Researcher: The target is the bacterial large ribosomal subunit protein bL21, and the site is awkward. Its strands offer mostly oily side chains, but an arginine and a glutamine sit among them, so a binder has to cover grease without stranding polar groups. The target sequence is: MYAIIESGGMQFRVEPGLKLNVPRIQAEEGDPVKLDRVMLVADGEKVSVGNPLVEGASVDAQVVEHGRGSKITVYKRKKRKGYEKTIGHRQDYTRIEIKSINT
The binder is a nanobody, and it starts as: QVQLQESGGGLVQAGGSLRLSCKASGITGDIRMMTWYRQAPGKERELVALILNGVFIKTVDSVKGRFTISRDNVQNTVYLEMNNLKPEDTAVYYCNALPRGHTFFYWGQGTQVTVSS

This is the structural model for those sequences.
């Protein structure tokens, strides 16, 4: 059984026991988190597709930790003064563990 | 790096047909899932059709019987055949893909479909 969730403008395929990094969620380490934007639930051959969300579906997760990803270079090719300035940008993330998919 | 490119959008009269394509490049394995979404002005993006593991197909009720998703595994391309188009099908159509071994989806930039009455 797995679900497709949307979090932080990204979509993820999740299943119970999976640990993954998602865009930062406002929660404390160890807190339970309910992910209520479920786009699809698949249980064997039974596939429920949302319009846009699967009604009554949610995913329970637990916050493992918060962190910052690798520095992301912001590419600026079109400076009028003929130089490119590299600006470091880190994406904040929350690592979560998927506990259950509720339907 | 994974990149998706949609094509085939345009202006069509109601009752007409279009074929959208989404070509995936930069993939080192098979693609577990490919999906078509659409977003009309002022609305949330909605799923239209998907193909899972190259064989399981699901199409939402609003386009069932009119739209058909298919995949060319050799070209890493997914298609959306759209028939009997209606003005309410007007939207930007996006594809996304989940390559094997990845946990998040990659998105194309979208292609505009406009259906005139």
């Amino acid at each position: 059984m797995y679900a497709i969730i949307e979090s932080g403008g990204m979509q993820f395929r999740v299943e119970p026991g999976l640990k993954l990094n998602v865009p930062r969620i406002q929660a404390e380490e160890g807190d339970p988190v309910k992910l209520d934007r479920v786009m699809l639930v698949a249980d064997g051959e039974k596939v429920s597709v949302g319009n846009p969300l699967v009604e009554g579906a949610s995913v329970d997760a637990q916050v493992v930790e918060h962190g910052r990803g690798s520095k992301i270079t912001v590419y600026k090719r079109k400076k009028r003064k003929g130089y490119e300035k590299t600006i470091g940008h880190r994406q904040d993330y929350t690592r979560i563990e998927i506990k259950s998919i509720n339907t | 790096q994974v990149q998706l490119q949609e094509s085939g959008g345009g202006l069509v009269q109601a009752g007409g047909s279009l074929r959208l394509s989404c070509k995936a490049s930069g993939i080192t394995g098979d693609i577990r899932m490919m999906t078509w979404y659409r977003q009309a002005p002022g609305k949330e993006r909605e799923l239209v059709a998907l193909i899972l593991n190259g064989v399981f197909i699901k199409t939402v009720d609003s386009v069932k019987g009119r739209f058909t998703i298919s995949r060319d595994n050799v070209q890493n391309t997914v298609y959306l055949e759209m028939n009997n188009l209606k003005p309410e099908d007007t939207a930007v159509y996006y594809c996304n893909a989940l390559p094997r071994g990845h946990t998040f989806f990659y998105w194309g930039q979208g292609t505009q479909v406009t259906v005139s009455s």

Modeller: Residues are numbered sequentially along each chain. Everything here is computed, not measured: models generated the interfaces, and the binding effects were predicted by scoring them.

Researcher: Trial 1 is Lys58His/Thr103Val. Lys58, in CDR2, lies against target Val49, and Thr103, in CDR3, pairs backbone to backbone with target Arg13. What happens?

Modeller: The double variant is much less likely to bind, by the model, so the starting design remains the parent. No reliable placement emerges for either new side chain, so the contacts can't explain the drop or divide the blame.

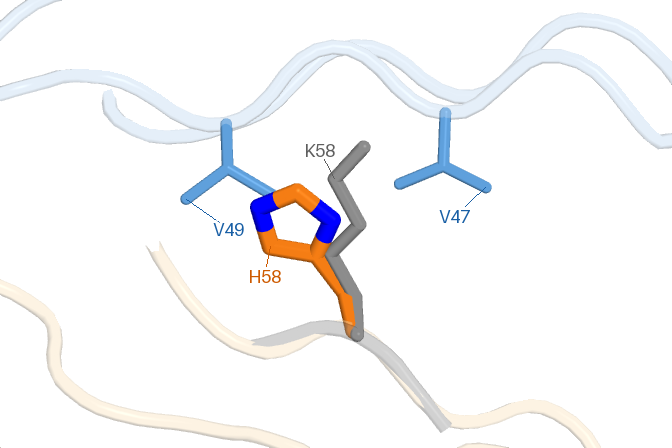
Lys58His laid onto the earlier design's pose, with the old side chain gray, the new one orange, and target Val47 and Val49 blue. The close-ups each come from a single predicted structure, whose polar contacts are dashed; the text follows the consensus of the predictions, so the two can differ.

Researcher: Trial 2 is Met33Leu/Phe105Ala. Met33, in CDR1, only grazes target Ile4 and Leu40. Phe105, in CDR3, covers Ile4, Gln11 and Phe12, and its backbone hydrogen-bonds with Gln11's backbone.

Modeller: It strongly underperforms the parent in silico, and the parent stays. The modelled interface is no longer trustworthy. Alanine is far smaller than phenylalanine and not aromatic, so lost coverage is a plausible cause, though the pair leaves Met33Leu's share unknown.

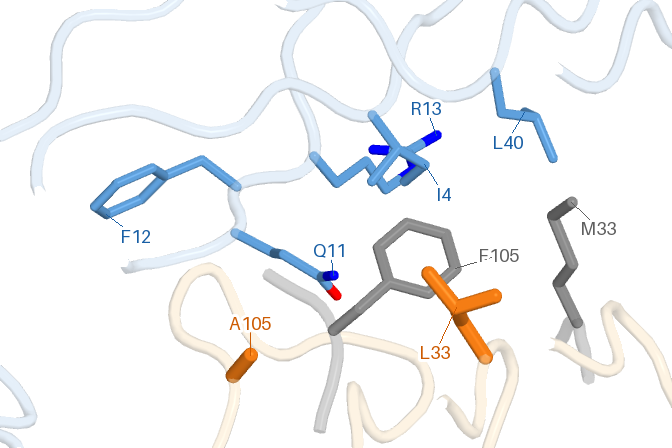
Met33Leu and Phe105Ala, with target Ile4, Gln11, Phe12, Arg13 and Leu40.

Researcher: Trial 3 is Leu52Tyr/Phe105Val. Leu52, in CDR2, has only a glancing contact with target Tyr2. Valine keeps position 105 oily but gives up the ring.

Modeller: This pair is predicted to bind far worse, and the parent is unchanged. Again, no dependable pose forms. Valine may be too small to replace the phenylalanine, but the bulkier Tyr52 could also contribute.

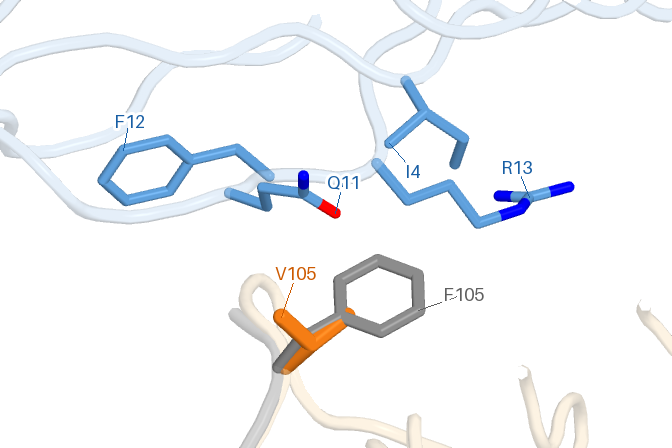
Phe105Val laid onto the earlier design's pose, with target Ile4, Gln11, Phe12 and Arg13.

Researcher: Trial 4 is Thr103Val alone, a swap of a hydroxyl for a methyl group.

Modeller: The substitution is predicted to be beneficial and becomes the new parent. Val103 keeps the backbone pairing with target Arg13 and also rests on Leu18. A fully nonpolar side chain probably suits that oily neighbor better. The result also shifts suspicion in trial 1 toward Lys58His, or toward the combination.

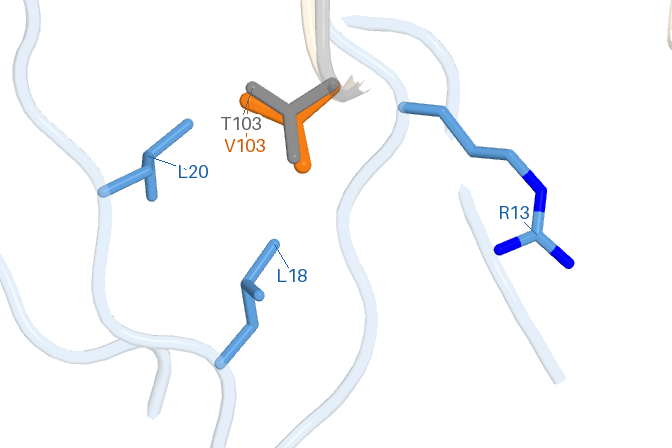
Thr103Val, with target Arg13, Leu18 and Leu20.

Researcher: Trial 5 is Met33Phe, which puts an aromatic ring in CDR1 where methionine has a marginal contact with target Leu40.

Modeller: It is expected to reduce affinity, so the Val103 parent stands. Phe33 does gain contacts with target Tyr2 and Ile4, but the binder's Trp107 loses its contact with Gln11. The larger ring may disturb its surroundings, so added contact at one position is no guarantee of a better interface.

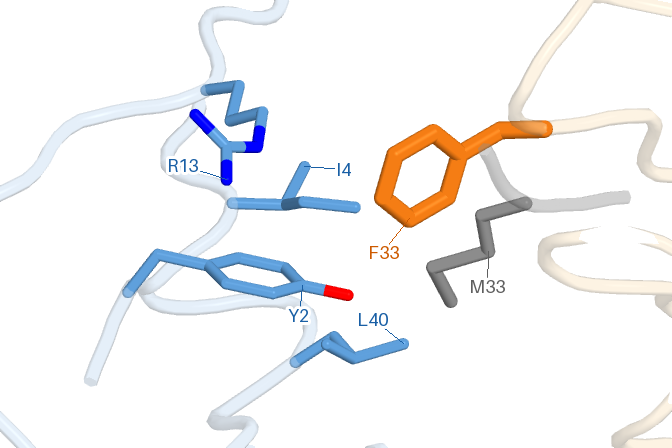
Met33Phe, with target Tyr2, Ile4, Arg13 and Leu40.

Researcher: Trial 6 is Leu98Ile in CDR3. The leucine lies against target Arg13, and isoleucine has the same size and oiliness but a different branching.

Modeller: The variant is much less likely to bind, by the model, and is not carried forward. The interface can't be placed with confidence, so no contact explains the result. With size and polarity matched, side-chain shape is the likeliest suspect.

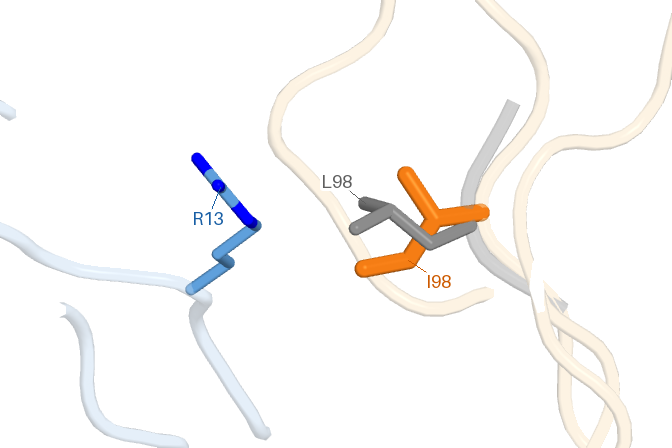
Leu98Ile laid onto the earlier design's pose, with target Arg13.

Researcher: Trial 7 is Arg32Phe/Phe56Leu. Arg32, in CDR1, sits close to target Arg13, and Phe56, in CDR2, touches Val47.

Modeller: The pair outperforms the parent in silico and replaces it. Phe32 contacts target Tyr2 and Arg13, Leu56 keeps the Val47 contact, and Val103 now reaches Leu20. Removing one of two neighboring positive charges plausibly helps, but the trial can't separate that from the change at 56.

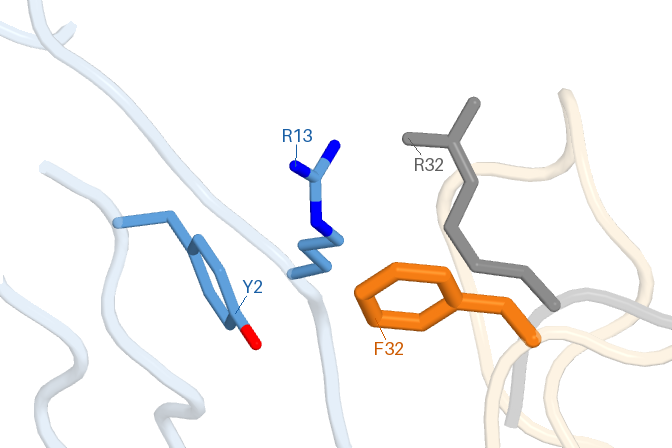
Arg32Phe, with target Tyr2 and Arg13.

Researcher: Trial 8 is Lys58His/Phe105Ala, made in this newer parent. Both residues still have their original contacts, with Val49 for the lysine and Ile4, Gln11 and Phe12 for the phenylalanine.

Modeller: It is predicted to be strongly deleterious, and the parent holds. The model finds no convincing pose. Loss of the large aromatic side chain is again a reasonable suspicion, with Lys58His as a possible accomplice.

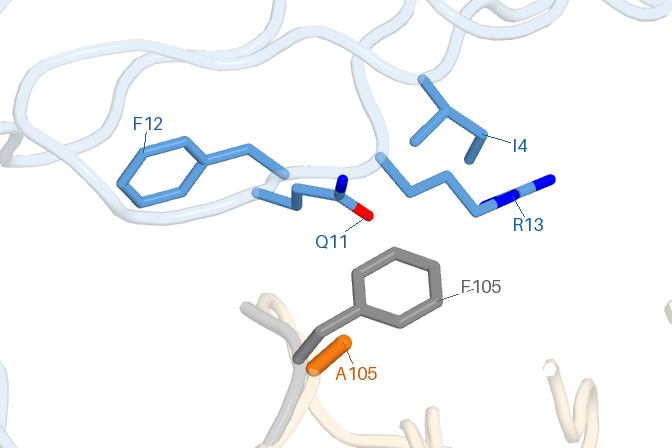
Phe105Ala laid onto the earlier design's pose, with target Ile4, Gln11, Phe12 and Arg13.

Researcher: Trial 9 is Phe104Ala. This CDR3 neighbor of Phe105 lies on target Met10 and Phe12, and alanine removes the whole ring.

Modeller: The substitution is expected to enhance affinity, and it enters the parent. Ala104 keeps a contact with Phe12 but gives up Met10, while Val103 now contacts both Phe12 and Leu18. A smaller residue at 104 may leave room for Val103 to settle against the oily surface.

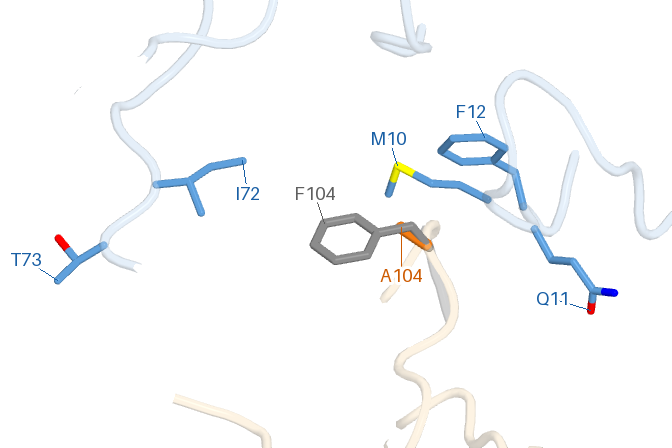
Phe104Ala, with target Met10, Gln11, Phe12, Ile72 and Thr73.

Researcher: Trial 10 is Phe32Glu/Met33Ile, both in CDR1. Phe32 touches target Tyr2 and Arg13, while Met33 rests on Ile4.

Modeller: Together they are predicted to bind better, and the double variant becomes the parent. Glu32 forms a salt bridge with target Arg13, and Ile33 retains the Ile4 contact. Opposite charges offer a sensible reason for the gain, though Met33Ile may share the credit.

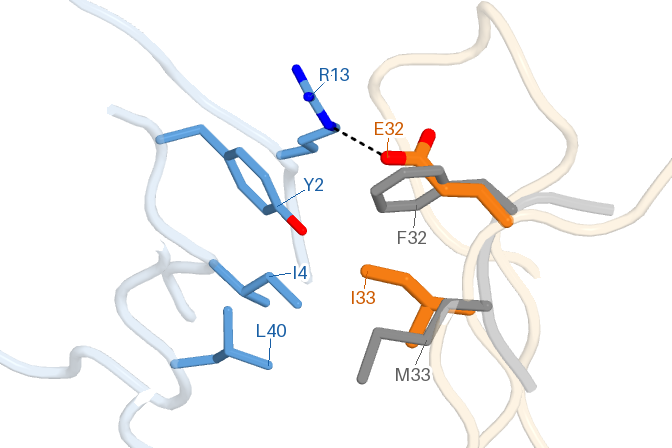
Phe32Glu and Met33Ile, with target Tyr2, Ile4, Arg13 and Leu40.

Researcher: Trial 11 is Glu32Leu/Leu56Phe. It makes position 32 oily and restores the starting phenylalanine at 56, where the leucine now has no lasting target contact.

Modeller: The model rates this pair less likely to bind, so the parent stays. Phe56 gains Val47 and Val49, yet Leu32 holds nothing steadily and the salt bridge to Arg13 is gone. Losing that charge pairing may outweigh the new oily contacts, but the two effects aren't isolated.

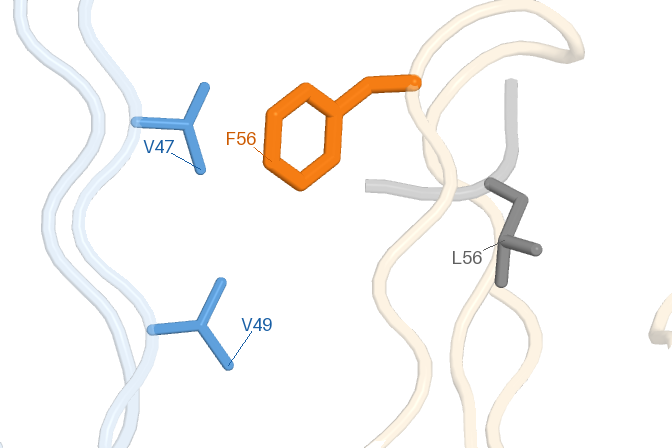
Leu56Phe, the old binder laid onto the new pose, with target Val47 and Val49.

Researcher: Trial 12 is Leu52Asn. In the current parent, this CDR2 leucine contacts target Val47.

Modeller: It is predicted to bind far worse and is dropped. Asn52 loses Val47 and merely brushes Tyr2. Elsewhere, Ile33 trades Ile4 for Tyr2, and Val103 lets go of Phe12. A polar side chain is probably a poor match for the valine.

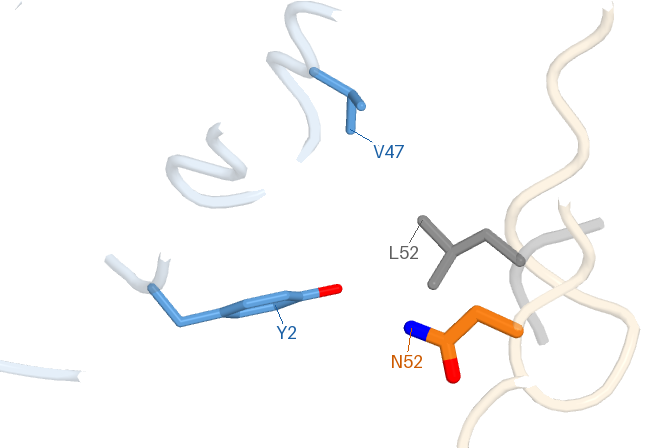
Leu52Asn, with target Tyr2 and Val47.

Researcher: Trial 13 is Glu32Thr/Ile57Leu. The first replaces the acid paired with target Arg13, and the second alters a CDR2 residue resting on Val49.

Modeller: The pair underperforms in silico, leaving the parent in place. Neither new side chain keeps a stable target contact. Threonine has no charge to offer Arg13, which may account for part of the loss; the missing Val49 contact may account for the rest.

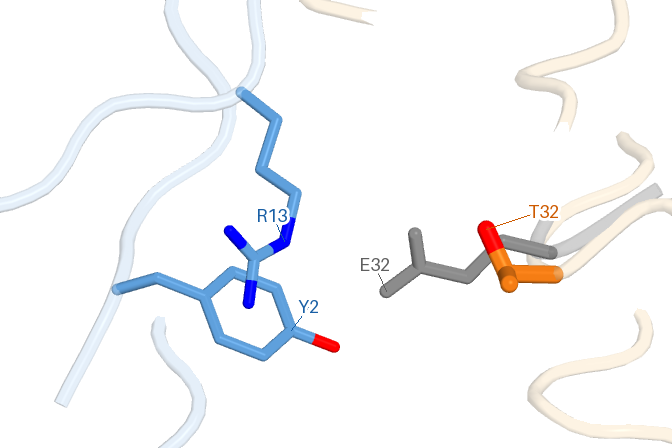
Glu32Thr, with target Tyr2 and Arg13.

Researcher: Trial 14 is Phe105Gly on its own, which removes the side chain entirely from the position covering Ile4, Gln11 and Phe12.

Modeller: This one is predicted to be severely deleterious, and the parent remains. No pose earns confidence. Since this is a single substitution, the drop belongs to position 105; losing the aromatic bulk is the simplest reading, though glycine's flexibility could add to it.

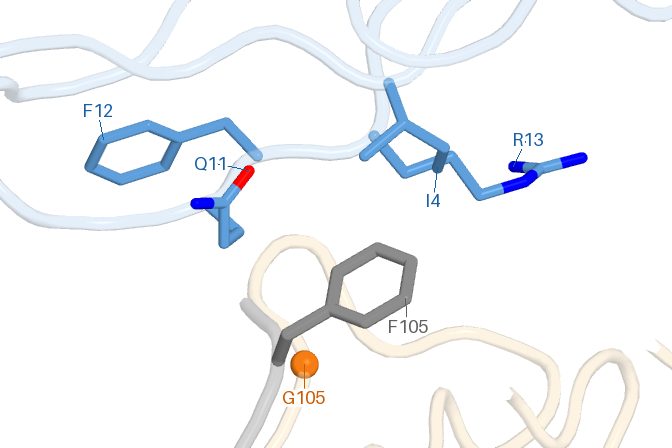
Phe105Gly, with target Ile4, Gln11, Phe12 and Arg13.

Researcher: Trial 15 is Lys58His/Phe105Ala once more, now in the parent carrying Glu32, Ile33 and Ala104.

Modeller: The pair is again much less likely to bind, by the model, and the parent is kept. The interface can't be resolved here either. The newer parent doesn't rescue the combination, which fits a need for a large ring at 105 but still leaves histidine's own effect untested.

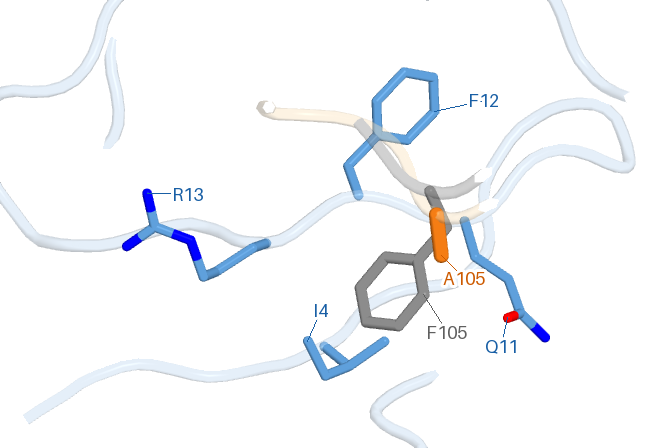
Phe105Ala, with target Ile4, Gln11, Phe12 and Arg13.

Researcher: Trial 16 is Val103Asp/Ala104Asp, two acids side by side in CDR3. Val103 covers target Phe12, Leu18 and Leu20 and pairs through its backbone with Arg13; Ala104 touches Phe12.

Modeller: It is expected to reduce affinity sharply, and the parent stands. The pose shifts, Asp103 has no steady contact, and Asp104 only skims Thr73. The hydrogen bonds from Asn96 and Phe105 to Gln11 also disappear. Charged side chains probably fit this oily patch badly, even with Arg13 nearby.

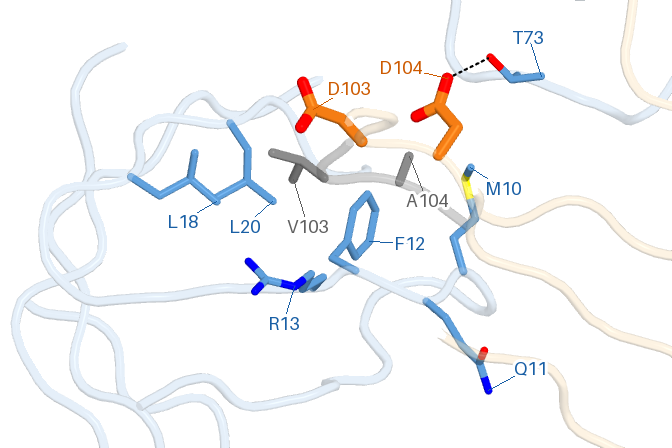
Val103Asp and Ala104Asp, with target Met10, Gln11, Phe12, Arg13, Leu18, Leu20 and Thr73.

Researcher: Which design is the overall best?

Modeller: The parent set in trial 10, predicted to bind far better than the start. It carries Arg32Glu, Met33Ile, Phe56Leu, Thr103Val and Phe104Ala: QVQLQESGGGLVQAGGSLRLSCKASGITGDIEIMTWYRQAPGKERELVALILNGVLIKTVDSVKGRFTISRDNVQNTVYLEMNNLKPEDTAVYYCNALPRGHVAFYWGQGTQVTVSS

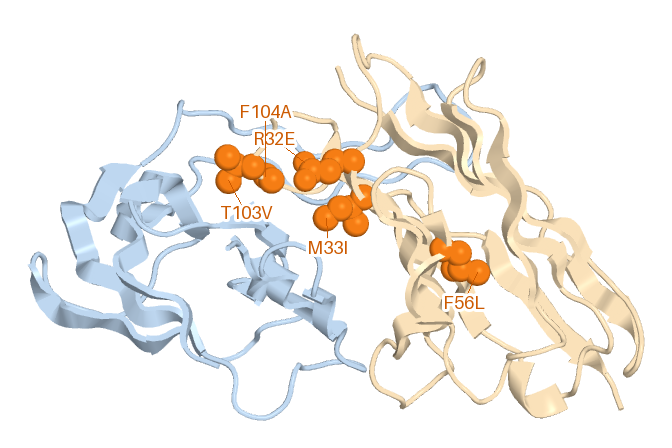
The whole final complex, with the target pale blue, the binder pale orange, and side chains that differ from the start shown as orange spheres.

Researcher: What, then, does this target want from a binder?

Modeller: The predictions favor a CDR3 built around a large aromatic at 105, over Ile4, Gln11 and Phe12; every smaller replacement fares far worse, and glycine does so alone. They favor valine at 103 against Phe12, Leu18 and Leu20, with small alanine beside it at 104, and leucine rather than isoleucine at 98. Acids at 103 and 104 together are best avoided.

In CDR1, an acid at 32 suits Arg13, although every trial there is paired with another change. At 33, isoleucine belongs to a favored pair, while phenylalanine alone is unfavorable. In CDR2, leucine at 52 should stay oily rather than become asparagine. Keeping Lys58 and Ile57 is the cautious choice, since their replacements appear only in failing pairs, and the preference at 56 remains open. Tyr37 and Asn96 hydrogen-bond to Gln11 in the final model, so they meet the site's polar need, though neither is varied here.